A binder to this site on the bacterial RNA-binding protein KhpA had to fit a chemically mixed surface, where helices lie beside β-strands and nonpolar side chains sit among acidic and basic ones. Covering such a surface means shielding hydrocarbon from water without leaving charged groups or backbone amides short of partners.

Target sequence: MSDLLVYMAKSLVNNPDEVNVKKTERGNTVIFELSVAPDDMGKIIGKNGKRAQAIRSIMKAKYLKTGKRVVVDIVG

Starting nanobody (VHH) sequence: QVQLVESGGGMVQPGGSLRLSCAASGFISSLKSLSWVRRAPGKGPEWVSTIRLRDGRTSYAESVEGRFTISRDNAKNTLYLQMNSLKPEDTALYYCAKIIIVVDDDGLFYWGQGTQVTVSS

Structure prediction before any mutation:
Amino acid sequence: MSDLLVYMAKSLVNNPDEVNVKKTERGNTVIFELSVAPDDMGKIIGKNGKRAQAIRSIMKAKYLKTGKRVVVDIVG
Amino acid sequence: QVQLVESGGGMVQPGGSLRLSCAASGFISSLKSLSWVRRAPGKGPEWVSTIRLRDGRTSYAESVEGRFTISRDNAKNTLYLQMNSLKPEDTALYYCAKIIIVVDDDGLFYWGQGTQVTVSS
């Protein structure tokens, strides 16, 4: 499950070796802590937020039928 | 939960300077990086700068590099953005942000109320 987020992040950044995801579940909420190099923060967000929106859409499609609340915390 | 409150905006002439502040409170131990993001009228969010809190590494968008400096005062839990050589293109609402994606459309960023910077002659 976190493999999808890792895959997407590594494809977007200049420093794929610094990409890491930690998954935490709290009740009906799933939290993915995404770590990237600081200079890759802009790469994750993208122009006008479009890459962040794409990540959201893909994660929504993946988790839509689970009924869980999903959060991606981009921690750098 | 962390709370972020921005201040220091205002009106300046081109070439002028401003320093923005962001006071962080609450569960600040959960913060691993903080960013400045801006939103010009009619435009989406634009990433400006990030500081990684564990080691202080910084990065900047190309459009502001060399003119803006991000810094943090750990004793005061305050993030700063020193903005020099301001241009009309820097006019925007500036947010201090924790970059977070809430998949169910609760928001794309966790940020404060923003502080307005207006650069005009």
């Amino acid at each position: 499950m976190s493999d999808l987020l890792v895959y997407m992040a590594k494809s977007l950044v200049n420093n794929p070796d610094e990409v890491n995801v930690k998954k935490t579940e709290r009740g009906n909420t799933v939290i993915f802590e995404l770590s990237v190099a600081p200079d890759d923060m802009g790469k994750i967000i993208g122009k006008n937020g479009k890459r962040a929106q794409a990540i959201r859409s893909i994660m929504k499609a993946k988790y839509l039928k689970t009924g869980k609340r999903v959060v991606v915390d981009i921690v750098g | 939960q962390v709370q972020l409150v921005e201040s220091g905006g205002g009106m300046v002439q081109p070439g002028g300077s401003l320093r923005l502040s962001c006071a962080a409170s609450g569960f600040i131990s959960s913060l691993k990086s903080l960013s400045w993001v801006r939103r010009a009228p009619g435009k989406g969010p634009e990433w400006v700068s990030t500081i990684r809190l564990r080691d202080g590494r910084t990065s900047y968008a190309e459009s502001v590099e060399g003119r803006f400096t991000i810094s943090r005062d750990n004793a005061k839990n305050t993030l700063y953005l020193q903005m020099n050589s301001l241009k009309p293109e820097d006019t925007a609402l500036y947010y201090c942000a924790k970059i977070i994606i809430v998949v169910d459309d609760d928001g794309l960023f966790y940020w404060g109320q923003g502080t307005q910077v207006t650069v005009s002659s």

All structures and binding effects described here were predicted by computation, and none was measured. Each variant was compared with the parent sequence, meaning the best design at that point. Residues are numbered sequentially along each chain, without an antibody numbering scheme.

The first variant carried L108→E in CDR3, where the leucine had rested against target Q53 and R56. Predicted binding was essentially unchanged, and the parent sequence was kept. The glutamate found no steady partner, even in the oppositely charged R56, which suggested that the leucine's contacts had contributed little.

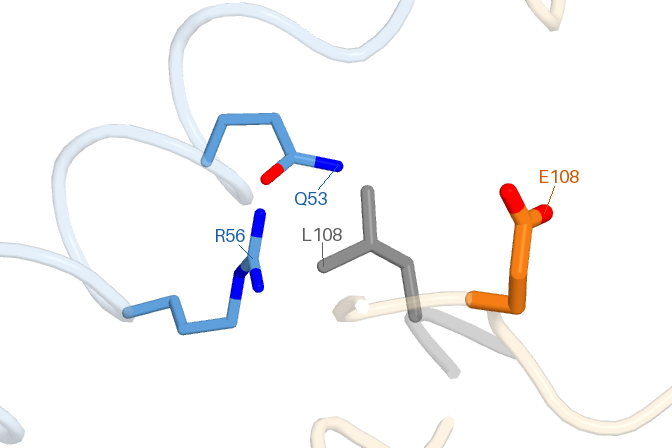
L108→E beside target Q53 and R56, with the old side chain in gray, the new one in orange and target residues in blue. The close-ups each come from a single predicted structure, whose polar contacts are dashed; the discussion ignores those that don't recur across predictions.

I101→W replaced a CDR3 isoleucine that lay among target A52, I55, R56, V72 and I74 and shared a backbone hydrogen bond with V72. The variant ranked worse and was set aside. Tryptophan kept these contacts and reached target I44, but binder L108 and F109 lost their packing. The large ring probably fitted at its neighbours' expense.

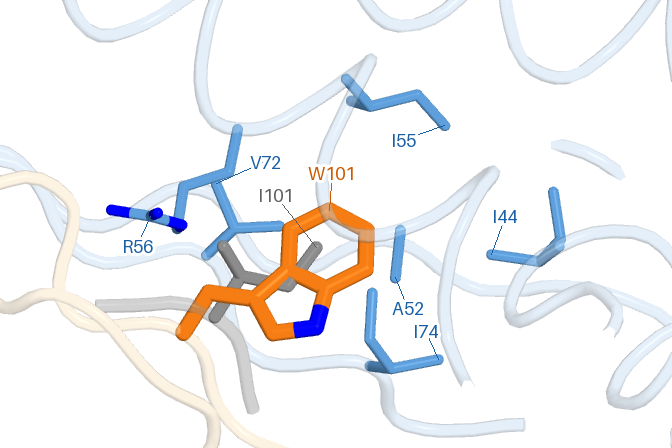
I101→W among target I44, A52, I55, R56, V72 and I74.

In CDR1, S33→F replaced a serine that hydrogen-bonded to the backbone of target V75. The substitution was predicted to weaken binding. Phenylalanine touched target P38 and V75, but the hydrogen bond disappeared, as did some CDR3 packing against the target strand. Added nonpolar contact apparently did not repay those losses.

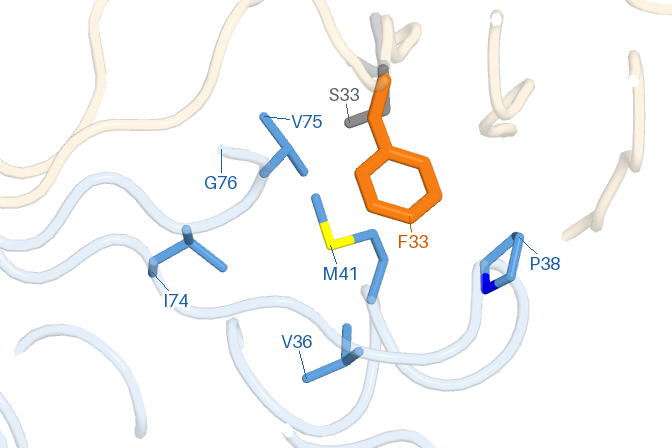
S33→F near target P38, M41, V75 and G76.

I99→R put a charge in place of a CDR3 isoleucine that contacted target M41, I45 and I74 and paired with the I74 backbone. The variant ranked about level with the parent sequence and was not adopted. The binder shifted, and the arginine formed salt bridges with target E33 and D73, while binder K32 lost its own bridge to E33. New ionic contacts may have offset the lost packing, so a similar rank concealed a different interface.

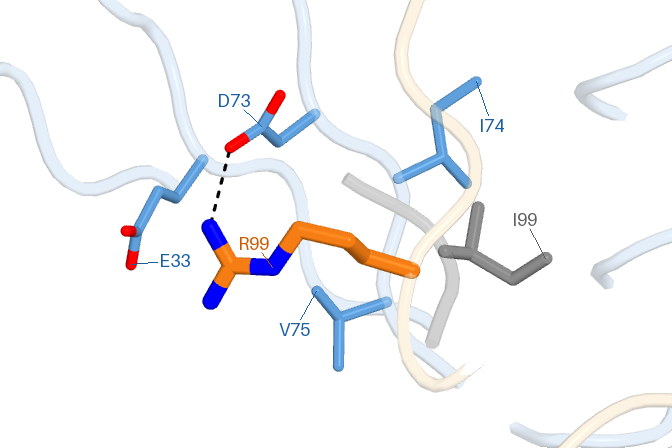
I99→R with target E33, D73, I74 and V75, the old binder overlaid on the new pose.

I101→L moved the branch point of the side chain lying between the target helix (A52, I55, R56) and strand (V72, I74). It was predicted to be harmless, though without benefit, and isoleucine stayed. Leucine kept the backbone bond and all of these partners except R56, suggesting that a similarly sized aliphatic residue could serve the same role.

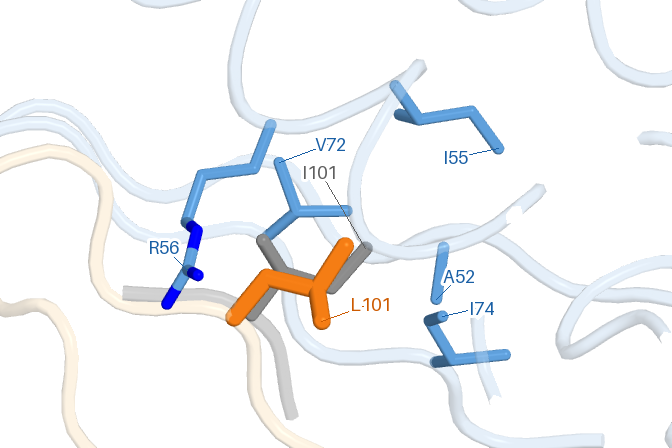
I101→L among target A52, I55, R56, V72 and I74.

S33→D exchanged the serine bonded to the target V75 backbone for a short acidic residue. Predicted binding improved, and this variant became the parent sequence. The aspartate lay against V75 and hydrogen-bonded to the backbone of target G76. Binder K98 also gained a bond to the target I74 backbone, and framework P45 met target G49. A compact polar residue here may have helped the surrounding interface settle.

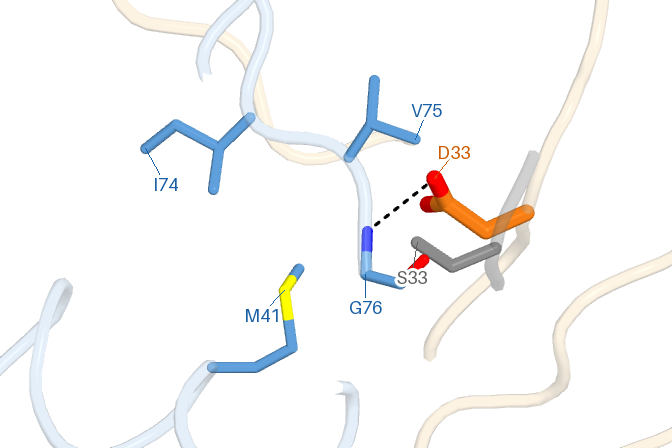
S33→D near target M41, I74, V75 and G76.

On that background, I99→F enlarged the side chain facing target M41, I45 and I74. The substitution was expected to enhance affinity and was carried forward. Phenylalanine preserved those contacts and the backbone pairing while extending to target I44 and A52; elsewhere, binder R57 gained a salt bridge with target E18. The ring likely filled a hydrophobic hollow that isoleucine had only partly occupied.

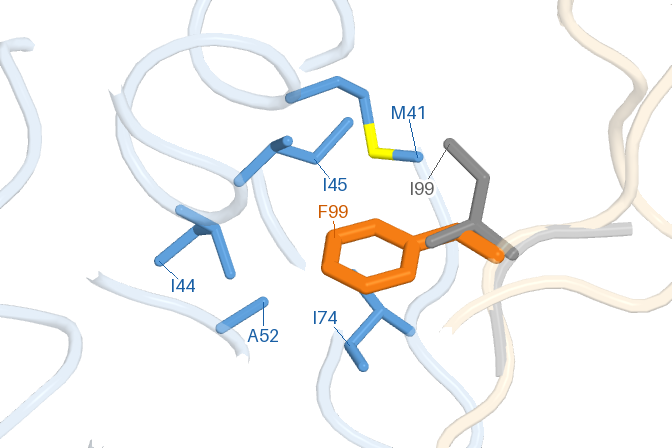
I99→F among target M41, I44, I45, A52 and I74.

D33→W replaced the aspartate that touched target V75 and bonded to the G76 backbone. Predicted binding was greatly reduced. Tryptophan retained both interactions and added packing with target P38, M41 and G76, yet binder T50 lost M41, and binder R57 lost salt bridges to target E18 and D39. As with phenylalanine at this position, aromatic bulk seemed to disturb other parts of the interface.

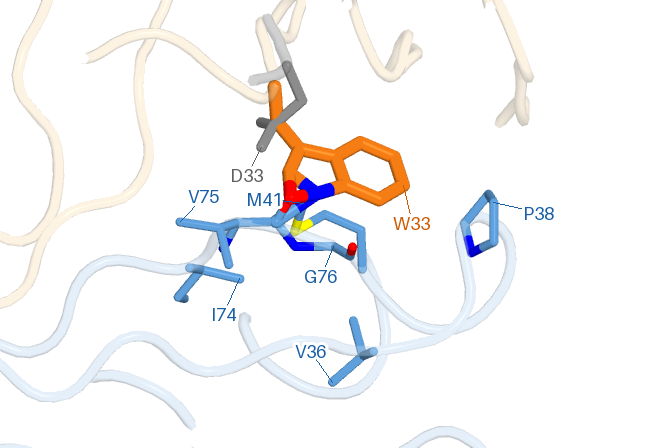
D33→W near target P38, M41, V75 and G76.

In CDR2, R52→W changed an arginine that only grazed target P38 and G76. This variant ranked far worse. Tryptophan settled against both and hydrogen-bonded to the G76 backbone, while binder D33 lost its hold on V75 and G76, and framework G44 lost its bond to target N48. Positions 52 and 33 may have competed for the same space at the target's C-terminus.

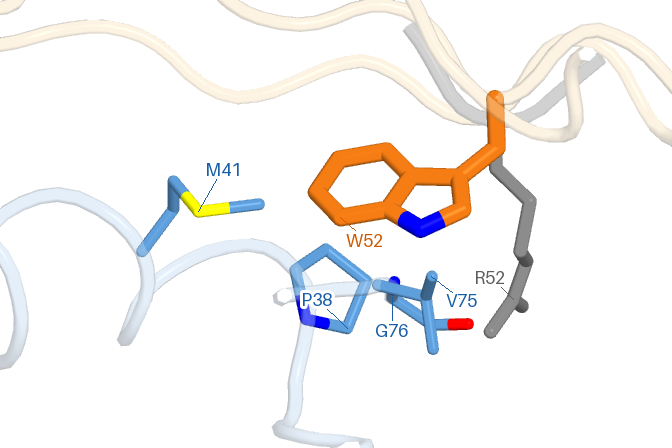
R52→W near target P38, M41, V75 and G76.

T50→W, also in CDR2, replaced a threonine resting on target M41. The substitution was predicted to be harmful. The indole additionally reached target P38 and G76, but binder K32 and D33 lost contact with target V75, and D33 lost its bond to G76. Crowding was again the likely cause.

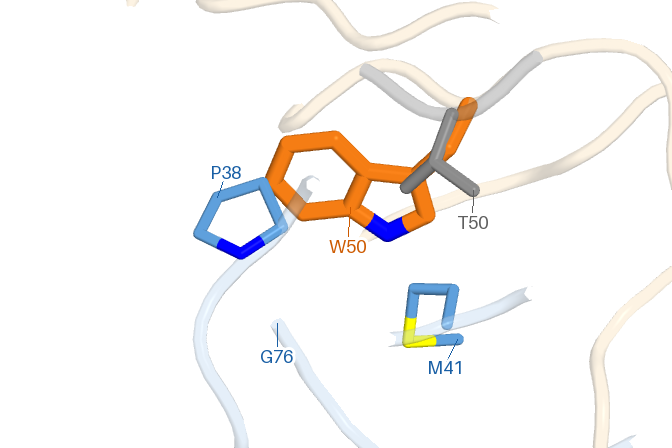
T50→W near target P38, M41 and G76.

S59→G removed a CDR2 side chain that contacted target P38 and D39 and hydrogen-bonded to the P38 backbone. It was predicted to strengthen binding and joined D33 and F99 in the parent sequence. Glycine itself made little contact, and binder R57 lost its salt bridge to D39. However, binder W47 now leaned on D39, the binder Y60 backbone bonded to it, and binder R52 bonded to the target G76 backbone. Removing the side chain perhaps let these neighbours approach more closely.

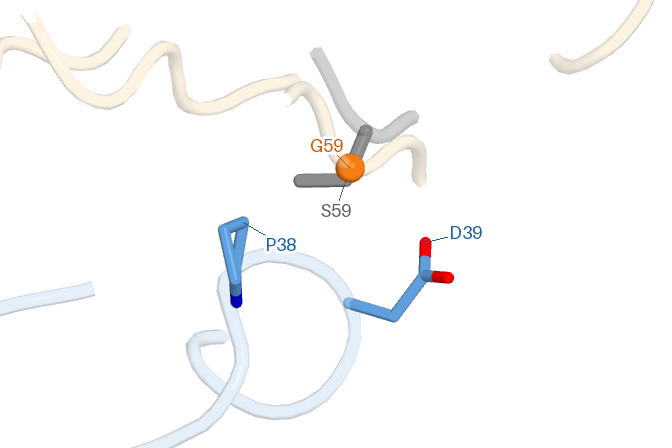
S59→G beside target P38 and D39.

V103→D altered a CDR3 valine that nestled against target M59, K60 and V70, with backbone bonds to target R56 and V70. Affinity was expected to fall sharply. Aspartate stayed against K60 and V70 and hydrogen-bonded to both, but it lost M59 and the bond to R56, and formed no salt bridge with the lysine. The cost of placing a carboxylate in a largely nonpolar spot probably outweighed the new bonds.

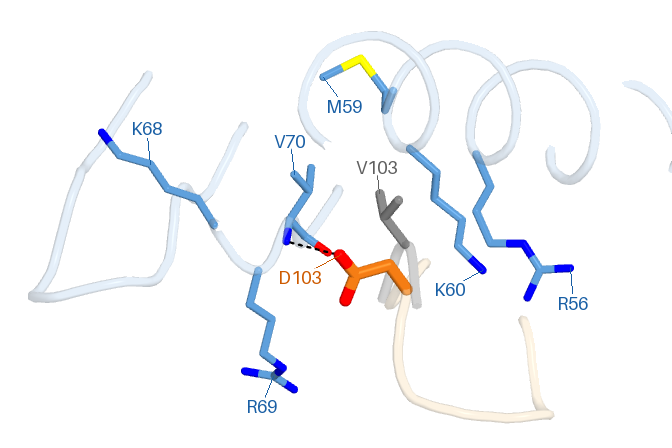
V103→D among target R56, M59, K60 and V70.

The adjacent substitution V102→Y affected a valine in only glancing contact with target R56, R69, V70 and V71. Predicted binding stayed about the same, so valine was retained. Tyrosine lay against V71 without altering other contacts, suggesting that this position had room to spare but little to gain.

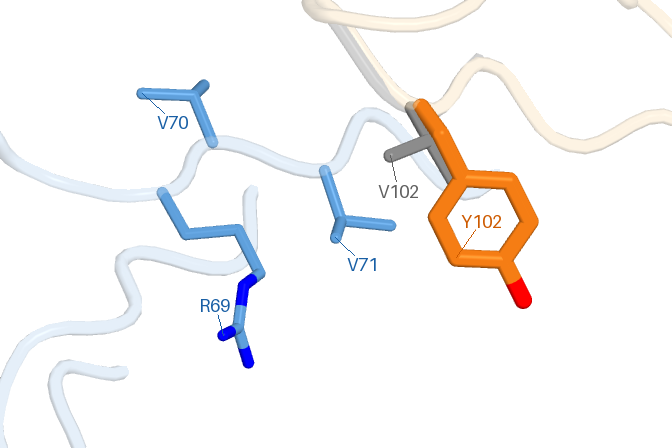
V102→Y beside target R69, V70 and V71.

I101→Y replaced the isoleucine that, in the current parent sequence, contacted target A52, I55, R56 and V72. The substitution was predicted to be strongly harmful. Tyrosine kept the backbone bond to V72 but packed only against R56, and binder F99 lost target I44 and A52. A rigid ring with a polar tip appeared ill-suited to this pocket.

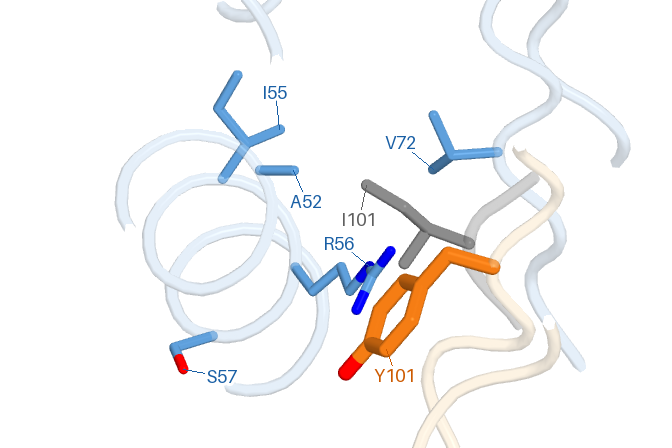
I101→Y among target A52, I55, R56, S57 and V72.

I101→T placed a smaller, hydroxyl-bearing residue where isoleucine met target A52, I55, R56 and V72. It ranked far worse than the parent sequence. Threonine preserved the packing and backbone bond with V72 but lost the helix contacts. Together with the other variants at this position, this implied that backbone pairing was insufficient without a suitably sized aliphatic side chain.

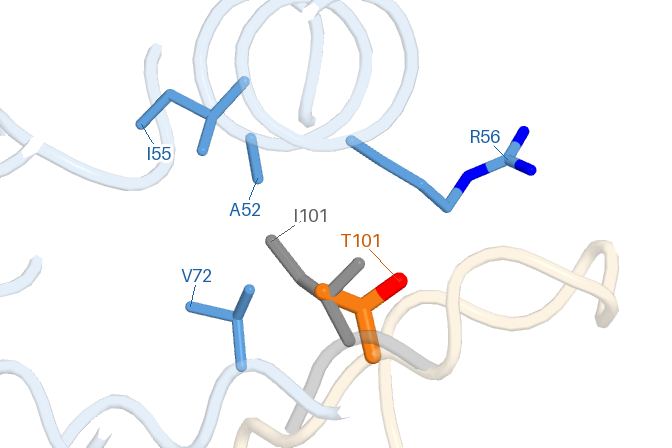
I101→T among target A52, I55, R56 and V72.

D105→Q neutralized a CDR3 aspartate whose backbone hydrogen-bonded to target R56. The substitution made no appreciable difference to predicted binding and was not kept. Glutamine made the same bond, which presumably depended little on the side chain.

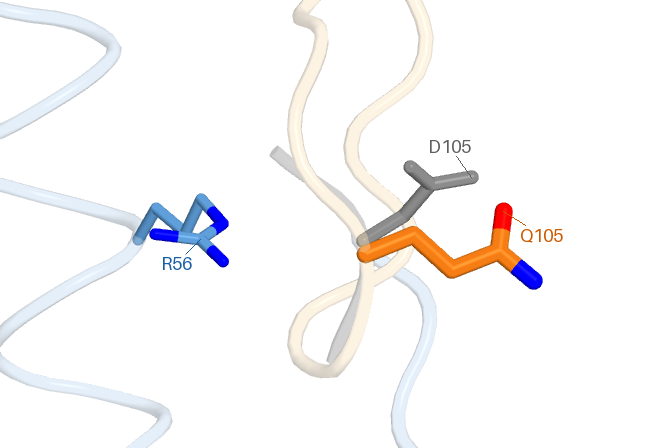
D105→Q beside target R56.

The best design overall carried S33→D + S59→G + I99→F. It ranked far better than the starting nanobody, and its interface was predicted with confidence.

Final sequence: QVQLVESGGGMVQPGGSLRLSCAASGFISSLKDLSWVRRAPGKGPEWVSTIRLRDGRTGYAESVEGRFTISRDNAKNTLYLQMNSLKPEDTALYYCAKFIIVVDDDGLFYWGQGTQVTVSS

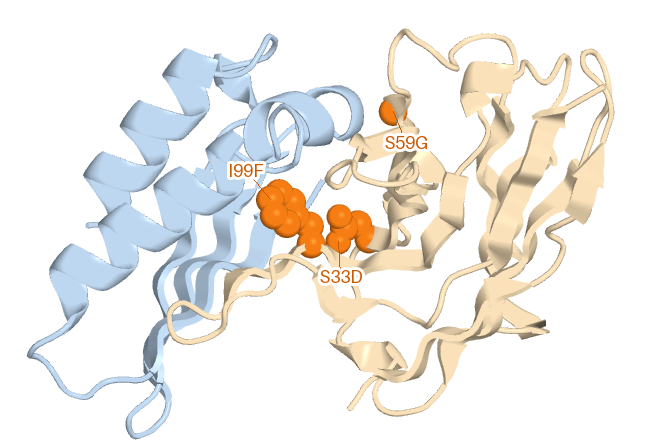
The final complex, with the target in pale blue, the binder in pale orange and the side chains that differ from the start as orange spheres.

Overall, the predictions favored a binder whose CDR3 backbone paired with target I74, V72 and V70 through positions 99, 101 and 103, while their nonpolar side chains reached the adjoining helices. Position 99 did best with phenylalanine, 101 with isoleucine or leucine, and 103 with valine rather than aspartate. Around this core, framework W47 covered target M41 and I45, and binder K32, R57 and K98 formed salt bridges with target E33, E18 and D73, although these binder positions were not varied.

Near target P38 and the C-terminus, the predictions favored compact binder residues: aspartate at 33, threonine at 50 and glycine at 59. They disfavored aromatic bulk at 33, 50 and 52, an aromatic or small polar residue at 101, and a negative charge at 103. Positions 102, 105 and 108 tolerated the one substitution tried at each. A larger side chain improved predicted binding only where it added contacts without displacing those of its neighbours.